# Antibody swaps against a TusA family sulfurtransferase

The target was a sulfurtransferase TusA family protein from Endobacter medicaginis.

Target sequence: MQRMDPLLDLTAERCPMTFVRVRLALDSLPAPATLHVRLRDPQAVGNVTRSATALGCTVSAAAPRDDGDAVLTIRKPISSRQTG

Starting antibody Fv, with the heavy (HC) and light (LC) chains each numbered sequentially: VH: EVKLHQSGAELVNPGASVKISCKAPGYTVAELLIEWVKQRPGHGLEWIGEIYPLFNVINYNEKFKDKATFTADTSSNTAYMQLSSLTSDDSAVYYCAKQAFAYWGQGTTVTVSS VL: DIELTQSPSSMYASLGERVTITCKASQDISELLNWFQQKPGKSPKTLIYHTSKLKDGVPSRFSGSGSGQDYSLIISSLEFEDMGIYYCLQLFDLPLTFGGGTKLELK

Co-folded model of the target and the binder:
Amino acid sequence: MQRMDPLLDLTAERCPMTFVRVRLALDSLPAPATLHVRLRDPQAVGNVTRSATALGCTVSAAAPRDDGDAVLTIRKPISSRQTG
Amino acid sequence: EVKLHQSGAELVNPGASVKISCKAPGYTVAELLIEWVKQRPGHGLEWIGEIYPLFNVINYNEKFKDKATFTADTSSNTAYMQLSSLTSDDSAVYYCAKQAFAYWGQGTTVTVSS
Amino acid sequence: DIELTQSPSSMYASLGERVTITCKASQDISELLNWFQQKPGKSPKTLIYHTSKLKDGVPSRFSGSGSGQDYSLIISSLEFEDMGIYYCLQLFDLPLTFGGGTKLELK
């Protein structure tokens, strides 16, 4: 349990609020860090991916789950003079 | 090397369709969020929509939902945008982009003959 | 739809001048704004993402700032190769929208 990366479940949220919550979660994490985000809204999948990428994170995608939700893996890089 | 490569210019008749390709050498297209953009003189840049094949996600700008169709072909590692029922208003340069628009294709000029 | 209003629409500037281009959003966009440069006959080239993050390979004379609805692109000392059209893009909400552009010409 102690070493598990956090999972943020945003399946009840819609664009643009989804990225607001992702931004807050990323800001609260040290660098480097990994955040998993679960999304249901297709517009949120696009928005969160684009916005996290614009923040300098890397986003990898797991295959869609059987229930139709998407789980994104967002990696916050080692900070090198950037503050988020 | 990290640039997107698009298909060449098209001269087409009104009412026809055209299919523009977008390749990302060194990347698996199915894993990319690909953006599509239209540029006409006097109308600036317009976001058409995006495709994220791995999640089966396609988001269209409502203005283009009856004009553009996005697909991706994993066997050819290529993303496509098809434009249908072409009119002179569809004459433009069309771009694909990736990584939150960090990288753009070279553009594809579509000219609809009058 | 979120509107982006760029100012000025066009301008003349001399080599070595400090140039400021603004982009005003119709609502708070939480700093999710990119800046692009486009030269005649070329595709757009990203300069800055997320308001202030300089893309690799972009000269350090370019910088960006802003928050809420108000954003700026600054060229600290204009060079000849900086001529072109500059666009802002908001990434906050769909549909994604671009500013109308700012044409920068040498005086």

All structures here were generated by computer, and every effect on binding was predicted from them, not measured.

## HC p.Leu54Gln and p.Phe55Tyr

In CDR-H2, HC Leu54 rested against target Ala61, while HC Phe55 covered a nonpolar patch of Val45, Ala61, Ala70 and Leu72. With both swapped, computed binding went down.

Gln54 still reached Ala61. Tyr55 lost it but hydrogen-bonded to the target backbone at Ser60 and Val71. Those bonds may not have repaid the cost of stripping water from polar groups on a greasy surface.

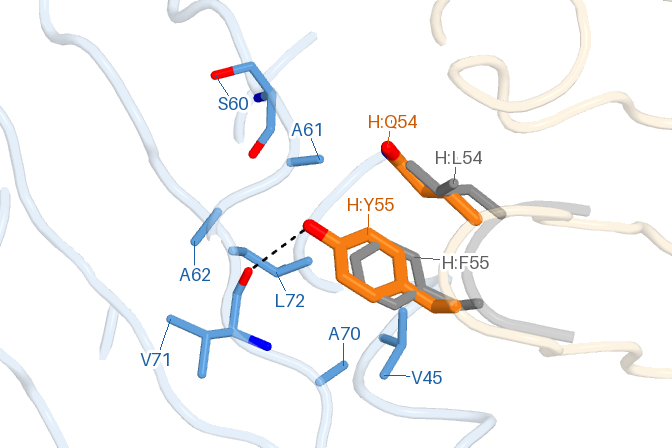
HC p.Leu54Gln and p.Phe55Tyr near target Val45, Ala61 and Leu72, with old side chains in gray, new ones in orange and target residues in blue. Only one of the repeated predictions is pictured each time, with dashes for its possible hydrogen bonds; the text goes by what most predictions agree on, which may be fewer bonds.

## HC p.Leu33Ser and LC p.Ser30Glu

HC Leu33, in CDR-H1, lay against Gly46, Thr49 and Arg50 on a target helix. LC Ser30 made a backbone hydrogen bond with target Arg23. The double mutant scored far below the incumbent, still the starting design.

It could not be placed reliably on the target. Losing leucine's nonpolar bulk was a plausible cause, though the swaps were not separated.

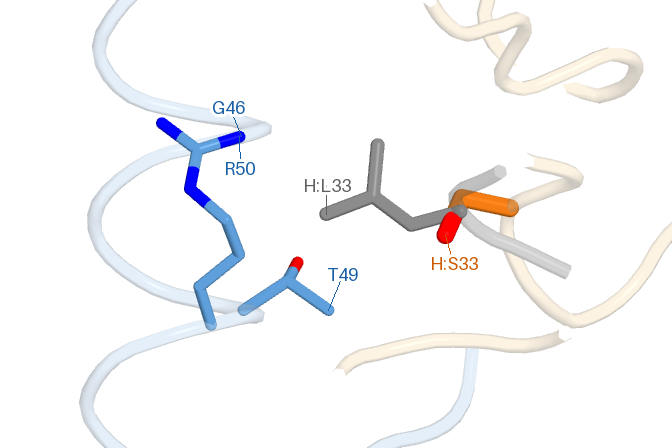
HC p.Leu33Ser with target Gly46, Thr49 and Arg50.

## HC p.Leu33Trp and LC p.Asp93Asn

Here the leucine on that helix became tryptophan, and LC Asp93, which touched target Pro16 from CDR-L3, lost its charge. Predicted affinity decreased sharply.

The modelled binding position was again uncertain. Tryptophan may have been too bulky so close to the helix, but the LC swap could also have contributed.

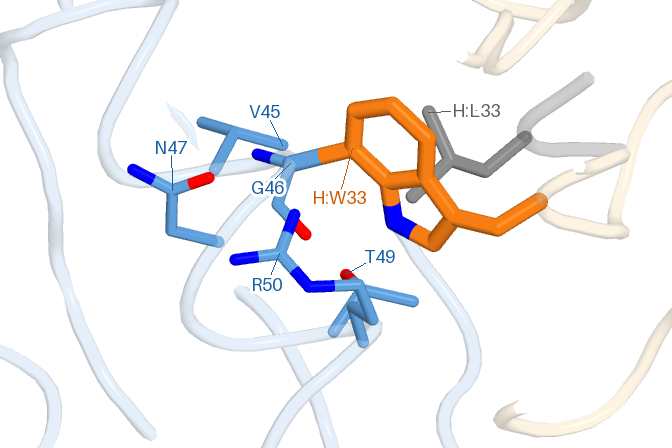
HC p.Leu33Trp with target Val45, Gly46, Asn47, Thr49 and Arg50.

## HC p.Gln99Glu and LC p.Leu94Ser

HC Gln99 in CDR-H3 only grazed target Thr53, and LC Leu94 in CDR-L3 leaned on target Gln43. Computed binding went up, and this mutant became the incumbent.

Glu99 remained marginal, Ser94 merely brushed target Cys15, Gln43 and Arg50, and LC His50 picked up target Ala54. Serine perhaps suited these polar surroundings better than leucine, but the contacts did not single out either swap.

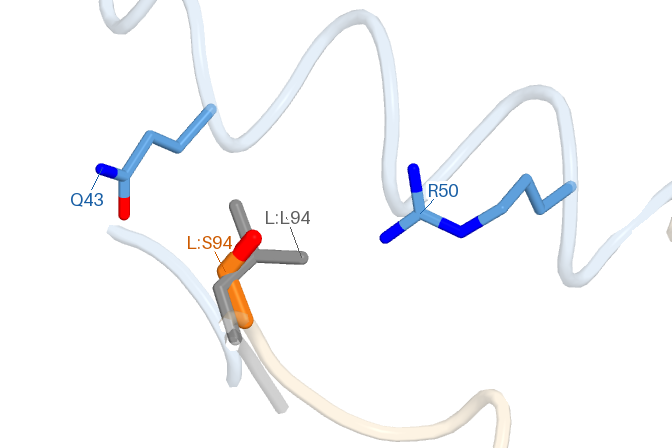
LC p.Leu94Ser with target Gln43 and Arg50.

## HC p.Leu33Tyr

This swap alone replaced the leucine against target Gly46, Thr49 and Arg50. The mutant scored far below the incumbent.

Tyr33 kept only Thr49, and nearby HC Tyr52 shifted from target Val45 to Gly46. Glycine leaves a shallow hollow on a helix, which a branched leucine probably filled better than a rigid ring could.

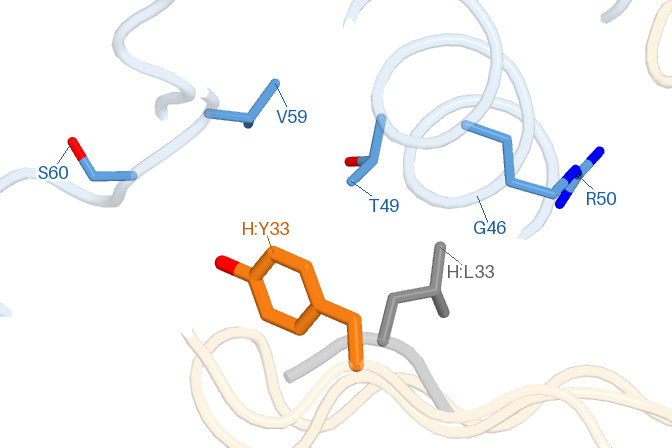
HC p.Leu33Tyr with target Gly46, Thr49, Arg50, Val59 and Ser60.

## HC p.Tyr52Gln and LC p.Leu54Gln

HC Tyr52, in CDR-H2, lay across target Val45 and Thr49, while LC Leu54, in CDR-L2, touched the target's terminal Gly84. Predicted affinity decreased when both became glutamine.

Neither new residue held a lasting contact. The broad tyrosine ring seemed the likelier loss, since chain ends are often mobile, but the pairing left that open.

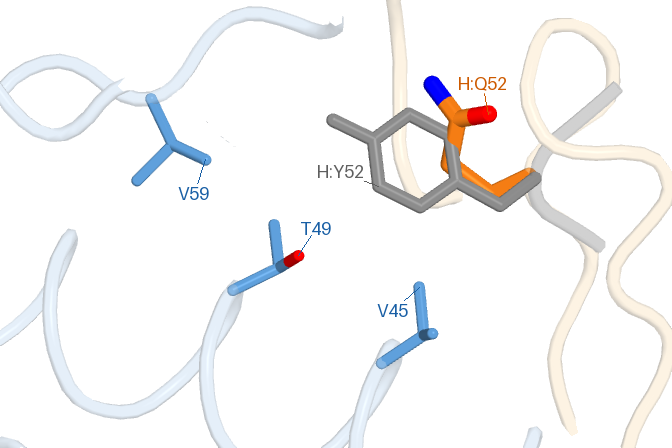
HC p.Tyr52Gln with target Val45, Thr49 and Val59.

## HC p.Tyr52Gly and LC p.Phe92Tyr

This mutant removed the HC ring from target Val45 and Thr49. It also added a hydroxyl to LC Phe92, which sat against target Pro16 and made a backbone hydrogen bond with Asn47. Computed binding went down.

Tyr92 preserved those contacts, whereas Gly52 engaged nothing consistently. HC Phe55 slid toward target Thr49, Val59 and Ser60, and HC Leu54 lost Ala61, suggesting that Tyr52 had helped position its loop.

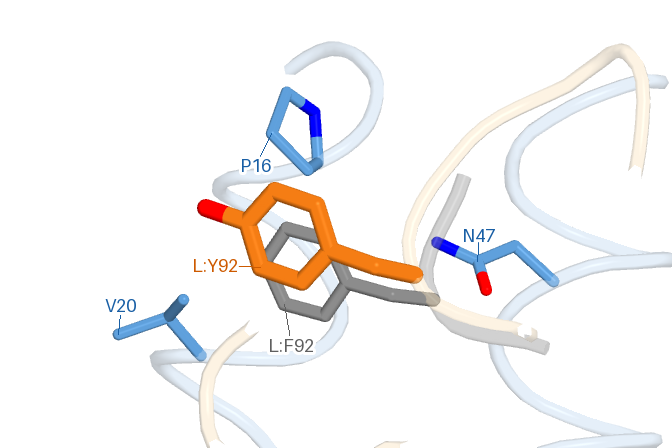
LC p.Phe92Tyr with target Pro16, Val20 and Asn47.

## LC p.Asp56Tyr

LC Asp56, in CDR-L2, had no regular partner on the target. Replacing it with tyrosine left predicted affinity essentially unchanged, and the incumbent stayed.

The ring found no partner either, presumably because it lay too far away. LC Lys53 settled against target Leu55 as LC His50 lost Ala54.

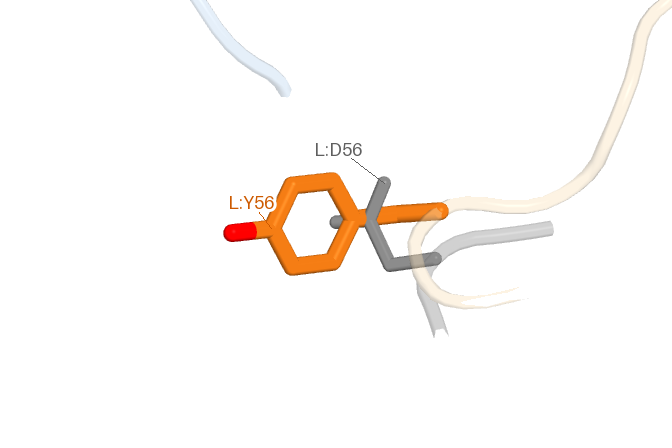
LC p.Asp56Tyr, with the old binder laid onto the new pose and no target residue near enough to draw.

## LC p.His50Tyr and p.Leu91Ile

LC His50, in CDR-L2, touched target Ala54 and Leu55. LC Leu91, in CDR-L3, only skimmed target Asn47, Arg50 and Ser51. The mutant scored above the incumbent and replaced it.

Tyr50 lay against Leu55 and hydrogen-bonded to target Arg23, while Ile91 settled onto Arg50. Isoleucine branches closer to the backbone than leucine, which may have fitted the arginine's nonpolar stem better. Both swaps were carried forward, with their separate shares unknown.

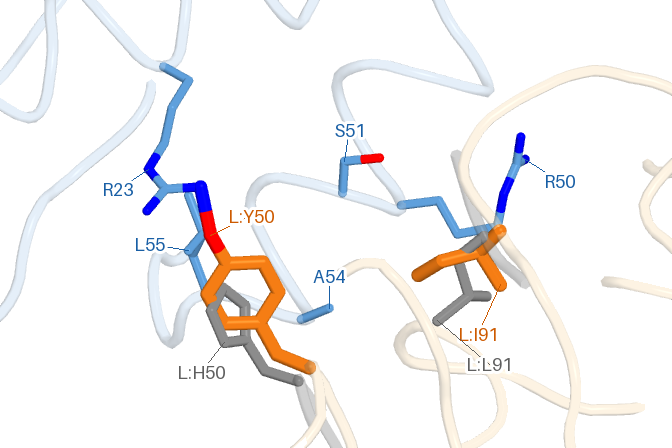
LC p.His50Tyr and p.Leu91Ile with target Arg23, Arg50, Ser51, Ala54 and Leu55.

## HC p.Phe55Ile

In the incumbent, HC Phe55 spread over target Val45, Ala61, Ala70, Val71 and Leu72, with a backbone hydrogen bond to Arg65. With isoleucine there, predicted affinity increased, making this the new incumbent.

Ile55 touched only Ala61, so its own contacts did not explain the gain. HC Tyr52 moved from Val45 to Ala61, and HC Asn59 drew against target Pro42. A smaller nonpolar side chain may have let the whole loop sit more comfortably.

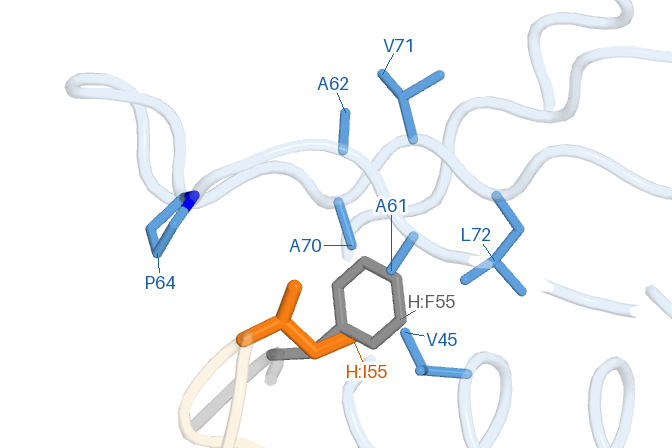
HC p.Phe55Ile with target Val45, Ala61, Ala70, Val71 and Leu72.

## LC p.Ser30Gln and p.Tyr50Gln

LC Ser30, in CDR-L1, by now made no persistent contact. LC Tyr50 hydrogen-bonded to target Arg23 and covered Ala54 and Leu55. The mutant scored about level with the incumbent and was set aside.

Gln50 kept only Leu55, while Gln30 reached target Val20 and made a backbone hydrogen bond with Arg23. LC Glu31 also regained a salt bridge to that arginine. Gains and losses may have cancelled, or these contacts may have mattered little.

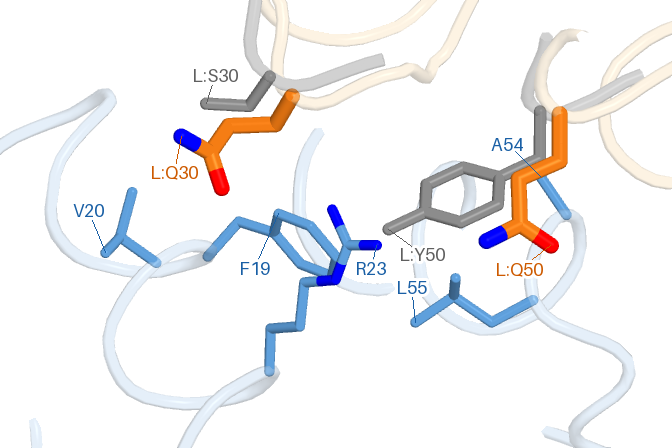
LC p.Ser30Gln and p.Tyr50Gln with target Val20, Arg23, Ala54 and Leu55.

## LC p.Ser94Thr

LC Ser94 was in fleeting contact with target Gln43, Asn47 and Arg50. Computed binding held steady with threonine, so serine stayed.

Thr94 hydrogen-bonded to Gln43, and LC Glu31 and Ile91 gained polar links to target Arg23 and Arg50, respectively. Such bonds often just replace bonds to water, which could explain why they brought no net benefit.

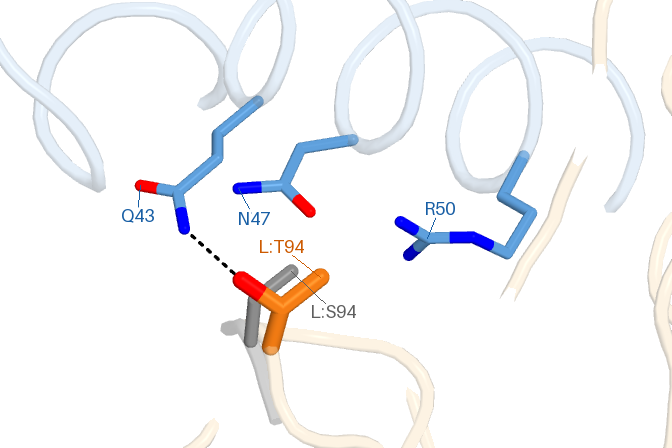
LC p.Ser94Thr with target Gln43, Asn47 and Arg50.

## HC p.Leu33Gly and LC p.Leu32Phe

HC Leu33 was seated on target Gly46 and Thr49, and LC Leu32, in CDR-L1, on target Phe19 and Ser51. Computed binding went down steeply for this pair of swaps.

Phe32 kept both partners, but Gly33 had none, and HC Tyr52 and Leu54 both left target Ala61. That pattern pointed toward a gap at HC position 33, without clearing the phenylalanine.

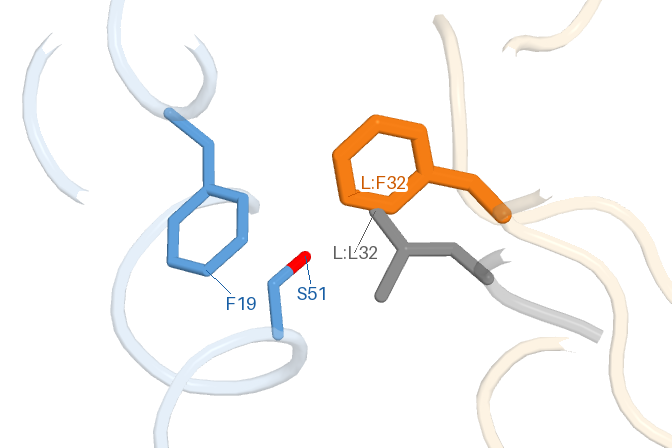
LC p.Leu32Phe with target Phe19 and Ser51.

## HC p.Leu33Ala

This time the leucine on target Gly46 and Thr49 was trimmed to a methyl group, with nothing else altered. A large decrease in predicted affinity followed.

Ala33 no longer held the helix. HC Glu35 lost its salt bridge to target Arg50, and HC Tyr52 and Leu54 again came off Ala61. Leucine apparently both filled a space and supported the contacts around it.

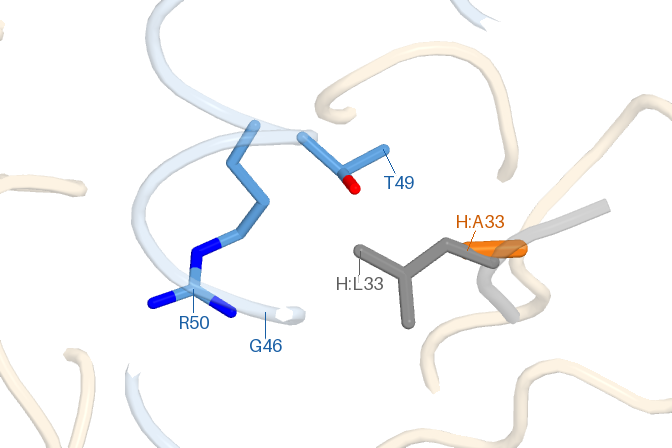
HC p.Leu33Ala with target Gly46, Thr49 and Arg50.

## LC p.Tyr50Asn

Asparagine replaced the ring that bridged target Arg23, Ala54 and Leu55. The mutant scored roughly the same as the incumbent, which was retained.

Asn50 touched only Ala54, so neither the ring nor its hydrogen bond seemed necessary. This hinted that Ile91 had contributed to the earlier paired gain, although it was never tested alone.

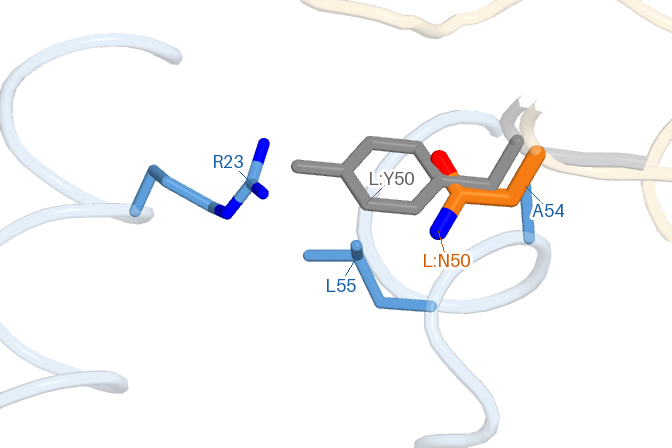
LC p.Tyr50Asn with target Arg23, Ala54 and Leu55.

## HC p.Tyr52Ala

HC Tyr52, now resting on target Ala61, was the only residue changed in this mutant. Computed binding went down.

Ala52 made no durable contact, and the rest of the interface stayed put. Together with the glutamine and glycine mutants, this suggested that the ring's own reach and surface were useful.

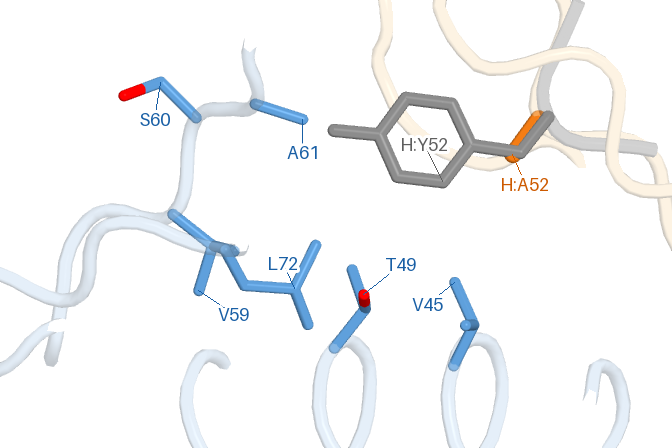
HC p.Tyr52Ala with target Val45, Thr49, Ala61 and Leu72.

## LC p.Tyr50Phe

This swap removed just the hydroxyl from the tyrosine that met target Arg23, Ala54 and Leu55. Predicted affinity hardly moved, and tyrosine remained.

Phe50 lay against Arg23 and Leu55 without the hydrogen bond. As with glutamine and asparagine, the position appeared tolerant of quite different side chains.

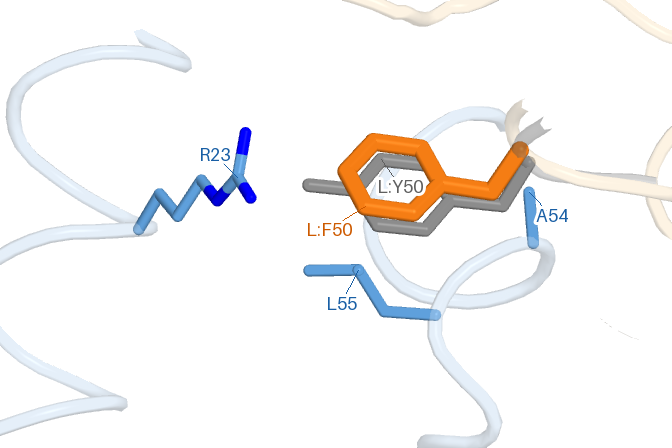
LC p.Tyr50Phe with target Arg23, Ala54 and Leu55.

## HC p.Glu50Phe and LC p.Leu32Ile

HC Glu50, in CDR-H2, formed a salt bridge with target Arg50, while LC Leu32 touched target Phe19 and Ser51. The mutant scored below the incumbent.

Phe50 took over target Gly46 from HC Leu33, HC Asn59 lost Pro42, and Ile32 kept only Phe19. Depriving the arginine of an acidic partner probably hurt, although neither swap was isolated.

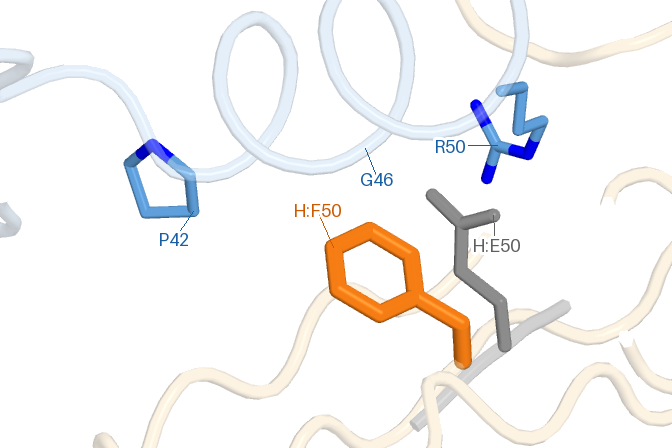
HC p.Glu50Phe with target Pro42, Gly46 and Arg50.

## The overall best design

The best design carried HC p.Phe55Ile and p.Gln99Glu with LC p.His50Tyr, p.Leu91Ile and p.Leu94Ser. Its modelled interface was confident, and its predicted affinity was far above that of the starting antibody.

Final sequence: VH: EVKLHQSGAELVNPGASVKISCKAPGYTVAELLIEWVKQRPGHGLEWIGEIYPLINVINYNEKFKDKATFTADTSSNTAYMQLSSLTSDDSAVYYCAKEAFAYWGQGTTVTVSS VL: DIELTQSPSSMYASLGERVTITCKASQDISELLNWFQQKPGKSPKTLIYYTSKLKDGVPSRFSGSGSGQDYSLIISSLEFEDMGIYYCLQIFDSPLTFGGGTKLELK

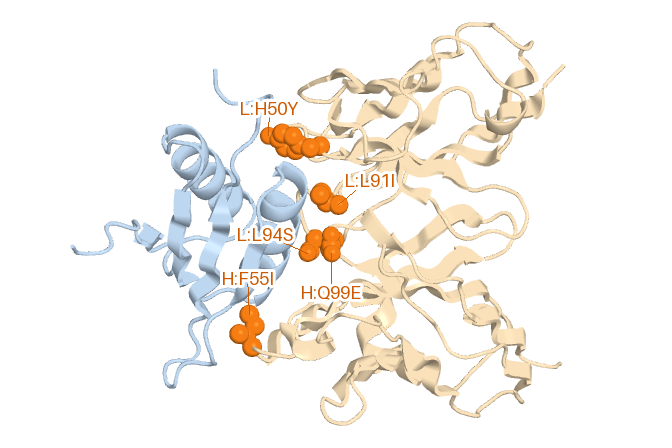
The whole final complex, with the target in pale blue, the antibody in pale orange and side chains that differ from the start as orange spheres.

## What this target wants from a binder

The predictions favored a close fit along the target helix bearing Gly46, Thr49 and Arg50. Leucine at HC position 33 was the clearest preference, as every mutant with a smaller or aromatic residue there scored far lower. Target Arg50 was paired with acidic HC Glu35 and Glu50 and flanked by nonpolar HC Ala100, LC Ile91 and LC Leu96, an arrangement worth preserving.

Around target Ala61, the models favored a ring at HC position 52 and branched nonpolar residues at 54 and 55. HC Val57 and Asn59 held the Pro42 region, while LC Leu32 and Phe92 covered target Phe19 and Pro16. LC position 94 accepted serine or threonine, and LC position 50 tolerated both rings and amides.

The predictions argued against resizing HC Leu33 or removing the HC Tyr52 ring and, less firmly, against losing the HC Glu50 charge or making HC 54 and 55 more polar. Extra hydrogen bonds alone brought no reliable increase in predicted affinity.